User: The target is the diadenylate cyclase CdaS from Bacillus thuringiensis.

Target sequence: MHEWGLSEELKIQTKQMIEIAEKELSIMRNAIDKEDECILCKMEDIHHMLANVQTLAATYYIQAYLSPYTESSSFITTAIQHLSARKHGALIVVERNETLEALIQTGTTLNAHLTAPLLESIFYPGNPLHDGAVLVKNNHIVSAANILPLTKSTEVDPELGTRHRAAIGLSEKSDALILVVSEETGRTSFALNGILYTISL

Starting minibinder: SLSEEELQRIVERLRPRLEALLDDPDAEEDDLVEAVMESFEGMPGSAEEAYREALLVALDAFERFEEREARRQ

Predicted complex (target, then binder):
């Protein structure tokens, strides 16, 4: 149910969290002059609140970013949820308007209809195709084990792994949307236009 | 590339296992994945080609499993 699209509930929650954050910023501005107020504590609270808002918004928008280009977005997000729960790393490229051929090194061609189990089997640890990216075009998995360009940015969190750096790198050079699952934490994210967004599916 | 005999062995190992899993209400996606991985164990040649062919054999089973799980939600 909650995974099927834009929700008025999500819009309402986002607006409410923004309003709360505005209020907390006002309280903090007034508290700066008080010696017994914990300004660092309030800043940390506001930071977490804004991060939660961004995660909600990114989770809300991912369907809108994918739906013009694929009808299989629910299969993709189902696979992401399962991979995340198992902490199986994943790197899934969704082609949008721009052709990606010149930007990636093609691995193994599949040309198969996309299903969640197929995505999950490709990224299952120990299988021959789990290293690299899956390329999705429309409703098909075109290829697996593709090699993506890595970002050269020095501003990227140094704790991010190769999959995240590859997702950012391709998204800097194209309009592709790249989904990532961390094999270390199971955290899910997507890269778009050089920016990595955390999502909570 | 895989020989005709190697392909036939994958099919013979994999299809009965997949049908049994589709009939088992307690089967999970990991069981399907394991069946695919086991279907080419011990075969000579490229593991990538063997895995690719095993996945192609399993496509129908993956679709049927997806449909079964959708009906349960």
């Amino acid at each position: 149910m909650h995974e099927w699209g834009l929700s008025e509930e999500l819009k309402i929650q986002t607006k409410q969290m923004i309003e709360i954050a505005e209020k907390e910023l006002s309280i903090m501005r007034n508290a700066i002059d008080k010696e017994d107020e914990c300004i660092l504590c309030k800043m940390e609270d506001i930071h977490h609140m804004l991060a939660n808002v961004q995660t909600l918004a990114a989770t809300y928008y991912i369907q809108a970013y994918l739906s013009p280009y694929t009808e299989s977005s629910s299969f993709i997000t189902t696979a992401i949820q399962h991979l995340s729960a198992r902490k199986h790393g994943a790197l899934i490229v969704v082609e949008r308007n721009e052709t990606l051929e010149a930007l990636i090194q093609t691995g193994t061609t599949l040309n198969a209809h996309l299903t969640a189990p197929l995505l999950e089997s490709i990224f299952y640890p120990g299988n021959p195709l789990h290293d690299g990216a899956v390329l999705v075009k429309n409703n098909h998995i075109v290829s697996a084990a593709n090699i993506l360009p890595l970002t050269k940015s020095t501003e990227v969190d140094p704790e991010l792994g190769t999959r995240h750096r590859a997702a950012i790198g391709l998204s800097e050079k194209s309009d592709a949307l790249i989904l990532v699952v961390s094999e270390e934490t199971g955290r899910t994210s997507f890269a778009l236009n050089g920016i990595l967004y955390t999502i909570s599916l | 590339s895989l020989s005709e005999e190697e392909l036939q062995r994958i099919v013979e190992r994999l299809r009965p296992r997949l049908e049994a899993l589709l009939d088992d209400p307690d089967a999970e996606e990991d069981d399907l994945v394991e069946a695919v991985m086991e279907s080419f164990e011990g075969m000579p040649g490229s593991a990538e080609e063997a895995y690719r062919e095993a996945l192609l054999v399993a496509l129908d089973a993956f679709e049927r499993f997806e449909e079964r799980e959708a009906r349960r939600q």

All structures and binding outcomes here are computed predictions, not measurements. What does Y51L do to the binder in the first trial?

Model: Y51L ranks far worse. The binder's Y51, on helix 3, hydrogen-bonds to the backbone of target S121 and rests against N127, P128 and L129. With leucine, the binder has no reliable placement, perhaps because this site needs a ring. The starting design remains the template, the best so far and the basis for the next trial.

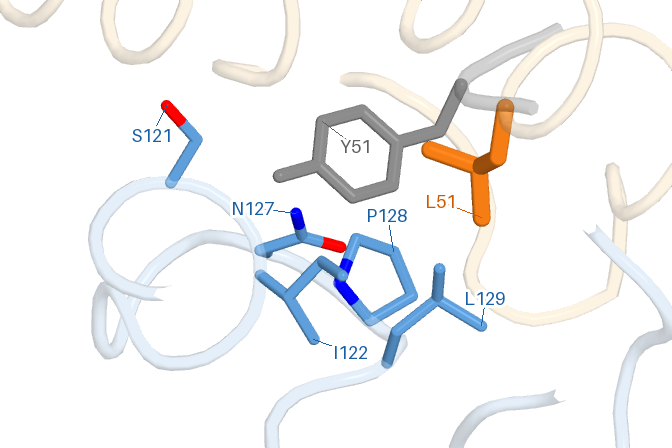
Y51L is shown near target S121, I122, N127, P128 and L129, with the old side chain gray, the new one orange and target residues blue. The close-ups each come from a single predicted structure, whose polar contacts are dashed; some don't hold up in repeat predictions, and the text doesn't count them.

User: What about G42Q+S46G+Y51F?

Model: That also ranks far worse, and is dropped. Binder G42, on helix 2, and S46, in a loop, have no consistent target contact, while Y51F keeps the ring but removes its hydrogen-bonding hydroxyl. The modelled complex is uncertain, and this trial cannot assign blame among the three substitutions.

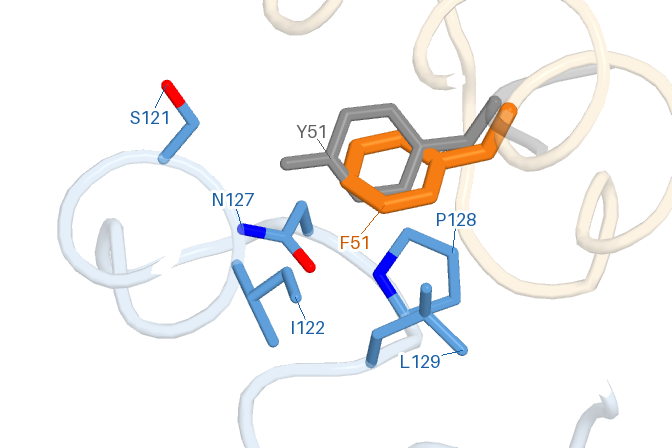
Y51F is shown with target S121, I122, N127, P128 and L129.

User: How does E34I+F62Q fare?

Model: It ranks far worse, so the template stands. Binder E34, on helix 2, makes no regular contact, but F62, on helix 3, lies against target P117 and L118. No dependable arrangement emerges afterward. Polar glutamine may suit that hydrophobic patch poorly, though E34I could contribute too.

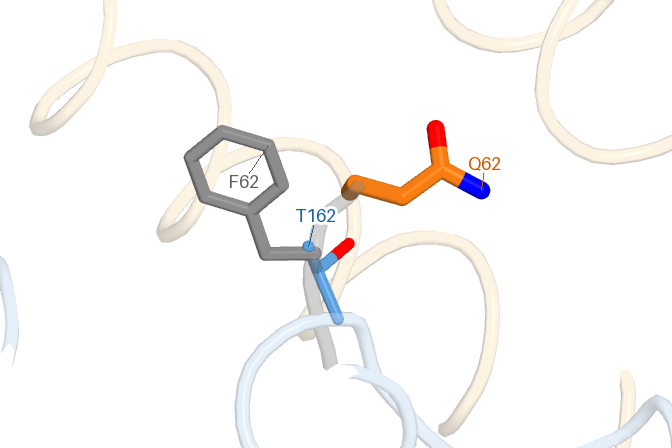
F62Q is shown near target T162, with the old binder overlaid on the new pose.

User: And E41K?

Model: E41K ranks worse and is not kept. It reverses a charge on the binder's helix 2, where E41 has no stable target partner, and the binder's placement becomes uncertain. The contacts do not explain why.

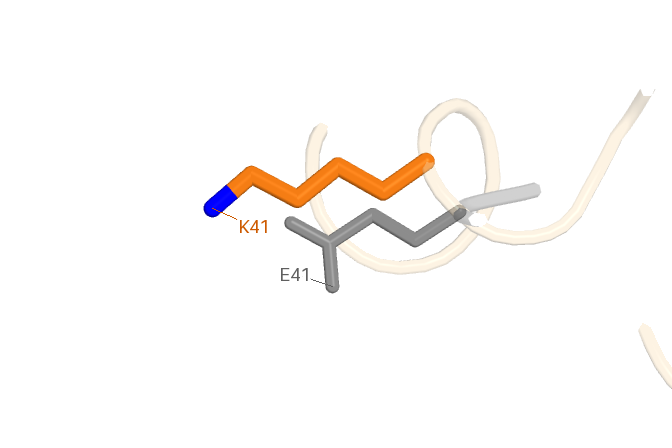
E41K is shown with the old binder overlaid on the new pose and no target residue close enough to draw.

User: What happens with E66M?

Model: The design ranks far worse, leaving the template unchanged. Binder E66, on helix 3, touches target F75 and P117. Methionine might seem suited to those nonpolar neighbors, yet it yields no trustworthy complex. The lost charge may matter, but the contacts do not show how.

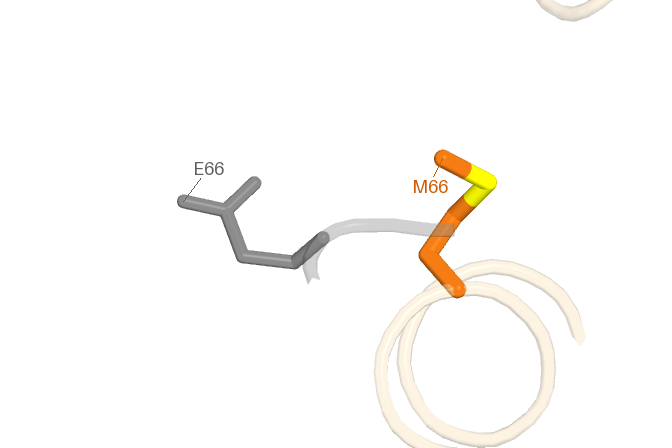
E66M is shown with the old binder superposed on the new pose and no target residue in drawing range.

User: What about Y51F alone?

Model: Y51F ranks far better and becomes the template. Binder F51 loses the hydrogen bond to target S121, keeps N127, P128 and L129, and adds I122. On helix 2, binder M37 trades target N127 for S121, binder E29 now touches target E120, and binder D30 comes near that same negative charge.

Since leucine fares badly, this largely nonpolar site seems to prefer an aromatic ring without a hydroxyl. The earlier triple's loss now points to G42Q, S46G or their interplay with F51.

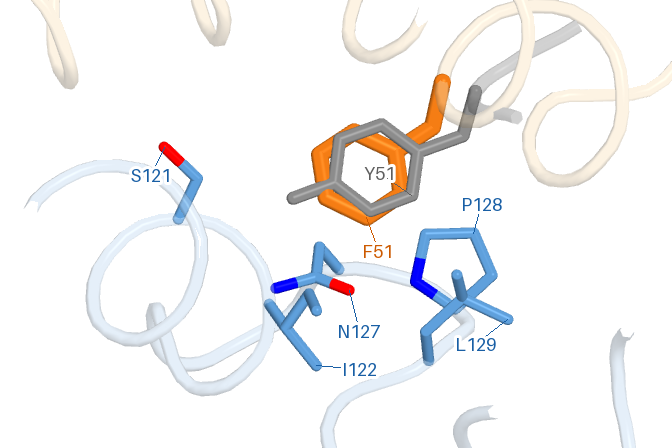
Y51F is shown among target S121, I122, N127, P128 and L129.

User: How does D23E compare?

Model: It ranks worse and is set aside. This position on the binder's helix 1 has no lasting target contact with either acidic side chain, so the interface offers no explanation.

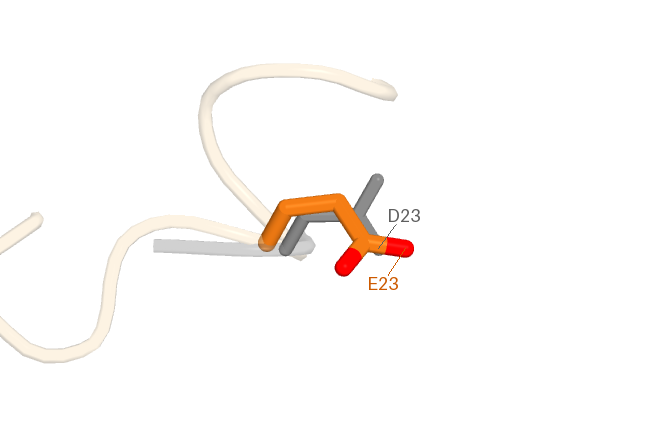
D23E is shown with no target residue near enough to draw.

User: What comes of M37G+E41K+L56A?

Model: Together they rank far better, and all three enter the template. Binder M37 leans on target S121 and Y124, whereas G37 only grazes those and N127. Binder K41 reaches target Y124, G126 and N127, where E41 has no partner. Position 56, on helix 3, makes no regular contact either way.

The binder also shifts. Its V33 moves from target Y124 to E120, its E34 meets target Y124, and its V36 meets target S121. Its E29 loses a hydrogen bond to target H82 and its packing against E120. Removing methionine's bulk may let helix 2 settle with lysine within reach of the target loop. That would fit E41K ranking worse alone, but no single substitution can take the credit.

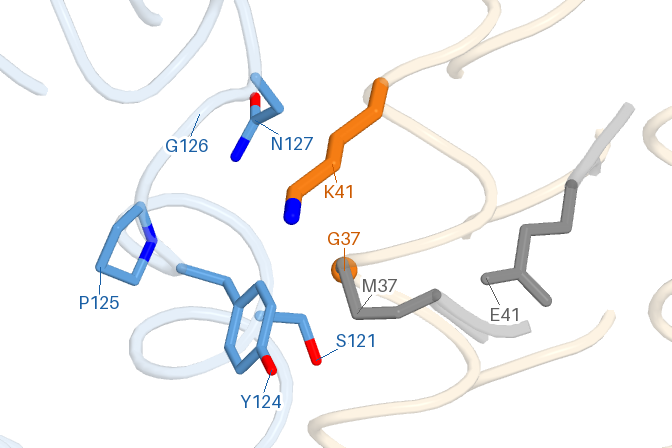
M37G+E41K is shown with target S121, Y124, P125, G126 and N127.

User: And E29F+P44L?

Model: This pair ranks far worse and is discarded. On helix 2, binder F29 keeps the contact with target P117 and removes a negative charge near E120. In the binder's loop, L44 presses on target P128, which P44 only brushes.

Both look reasonable locally, and binder V33, E34 and F40 gain contacts. However, binder E38 loses target Y124, K41 loses target N127, and E48 loses its hydrogen bond to the backbone of target T109. Those losses may outweigh the gains, with either substitution possibly responsible.

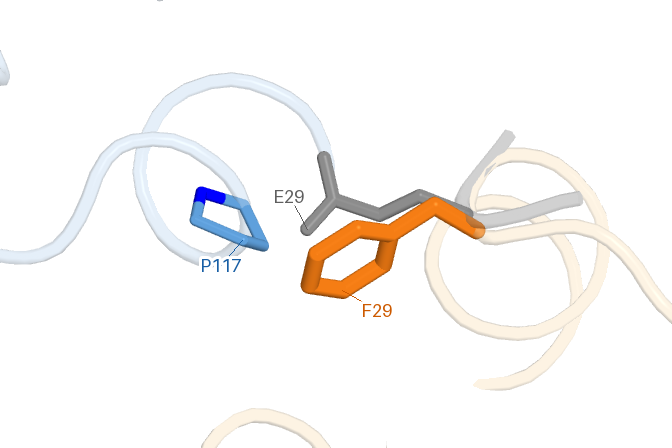
E29F is shown beside target P117.

User: What does E28T do?

Model: E28T ranks about the same, so the template keeps E28. Neither residue at this binder loop position steadily engages the target. Elsewhere, binder F51 and L59 gain target T108 and T115 respectively, while binder E29 loses target P117, and binder E38 and K41 lose target Y124. These changes may roughly cancel.

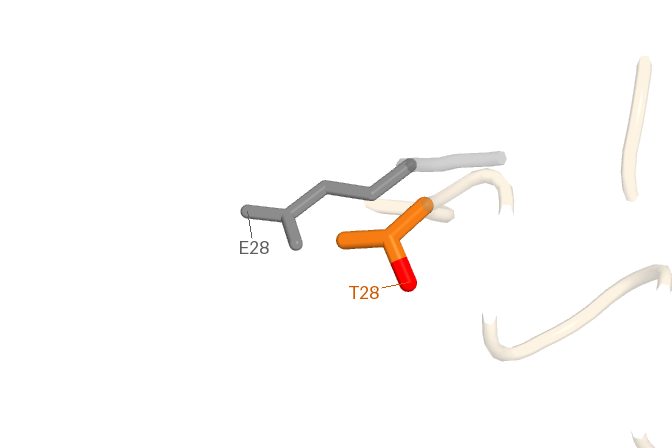
E28T is shown with no target residue within drawing distance.

User: How about G42Q+L55A?

Model: It ranks slightly better and becomes the template. Binder position 42 still has no regular partner. On helix 3, L55 touches target L110 and L118, and the smaller A55 keeps only L118. Binder F40 gains target L118, F51 gains target P128, and V33 forms a backbone hydrogen bond to target S121. Alanine may leave room for its neighbors to settle, but this small gain belongs to the pair.

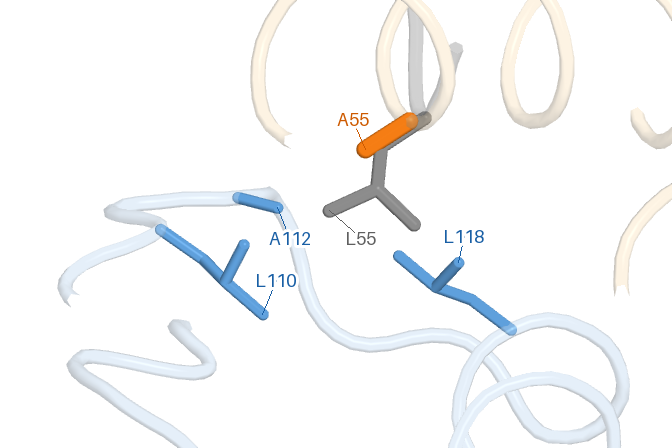
L55A is shown with target L110, A112 and L118.

User: What is the result of G37Y+L59T?

Model: The pair ranks worse, and the template holds. Unlike glycine, binder Y37 sits firmly against target Y124, G126 and N127, and it hydrogen-bonds to the backbone of P125. On helix 3, binder L59 covers target H113, T115 and L118, while T59 only skims those and A112.

Binder F51 and E63 gain contacts, but E38, K41 and E48 lose some. Tyrosine may crowd its neighbors away from the target, or the smaller, more polar threonine may give up useful packing. The trial does not separate these possibilities.

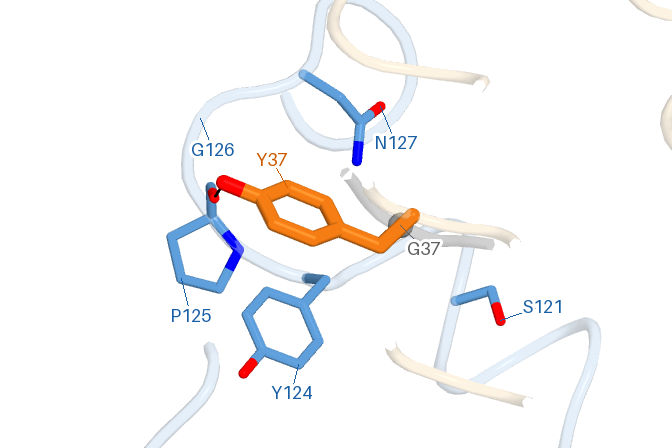
G37Y is shown with target S121, Y124, P125, G126 and N127.

User: And E38M?

Model: The ranking is essentially unchanged, and E38 stays. On the binder's helix 2, both glutamate and methionine lie against target Y124, suggesting that this contact does not depend on charge.

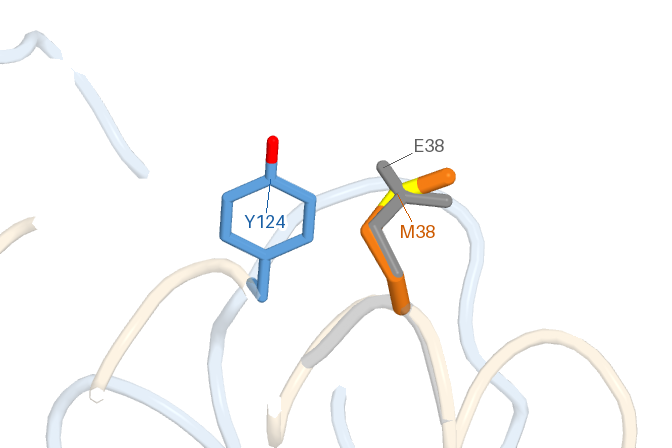
E38M is shown beside target Y124.

User: How does F40Q+P44I+F51L do?

Model: It ranks far worse and is not carried forward. Binder F40, on helix 2, nestles among target L118, S121, I122, N127 and L129. Binder F51 meets target T108, P128 and L129, and P44 lightly touches target P128. After the substitutions, the binder cannot be placed with confidence. Losing two rings plausibly dismantles the hydrophobic center of the interface, consistent with Y51L, although none of the three is isolated here.

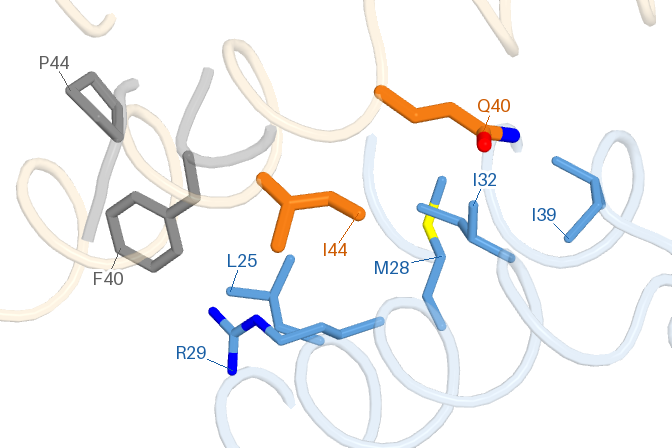
F40Q+P44I is shown near target L25, M28, R29, I32 and I39, with the old binder overlaid on the new pose.

User: Which design is best overall?

Model: The design carrying M37G+E41K+G42Q+Y51F+L55A+L56A ranks far better than the start, and its interface is predicted with confidence.

Final sequence: SLSEEELQRIVERLRPRLEALLDDPDAEEDDLVEAVGESFKQMPGSAEEAFREAAAVALDAFERFEEREARRQ

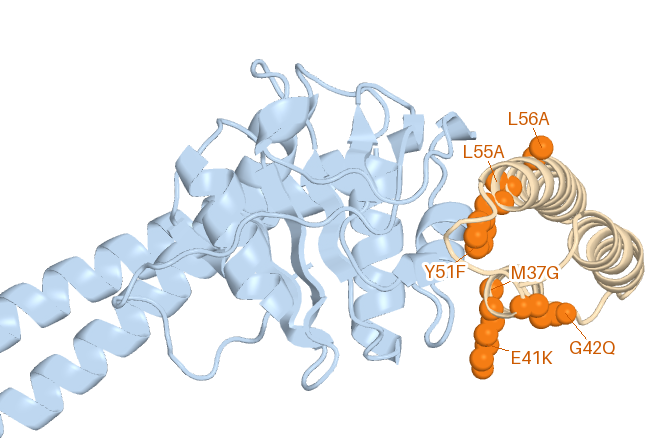
The final complex is shown with the target pale blue, the binder pale orange and side chains that differ from the start as orange spheres.

User: What does this target want from a binder?

Model: The predictions favor a hydrophobic face on helices 2 and 3, covering target P117, L118, I122, P128 and L129. The clearest preference is at binder position 51, where phenylalanine outranks tyrosine and leucine. Binder F40, L59 and F62 extend that face, though they are changed only in combinations.

Around it, the favored binder combines small G37 and A55 with nonpolar V33 and V36 against target S121, and a long K41 reaching target G126 and N127. Modelled polar contacts line the edge: binder D30 forms a salt bridge with target R86, E34 hydrogen-bonds to target Y124, and E48 and R52 hydrogen-bond to the backbone of target T109. Binder position 38 accepts glutamate or methionine.

The predictions disfavor leucine at binder position 51, along with combinations that put polar residues at 40, 59 or 62, tyrosine at 37, or bulky hydrophobic residues at 29 and 44. D23E and E66M also rank worse, so neither a conservative substitution nor an apparent hydrophobic match should be assumed harmless.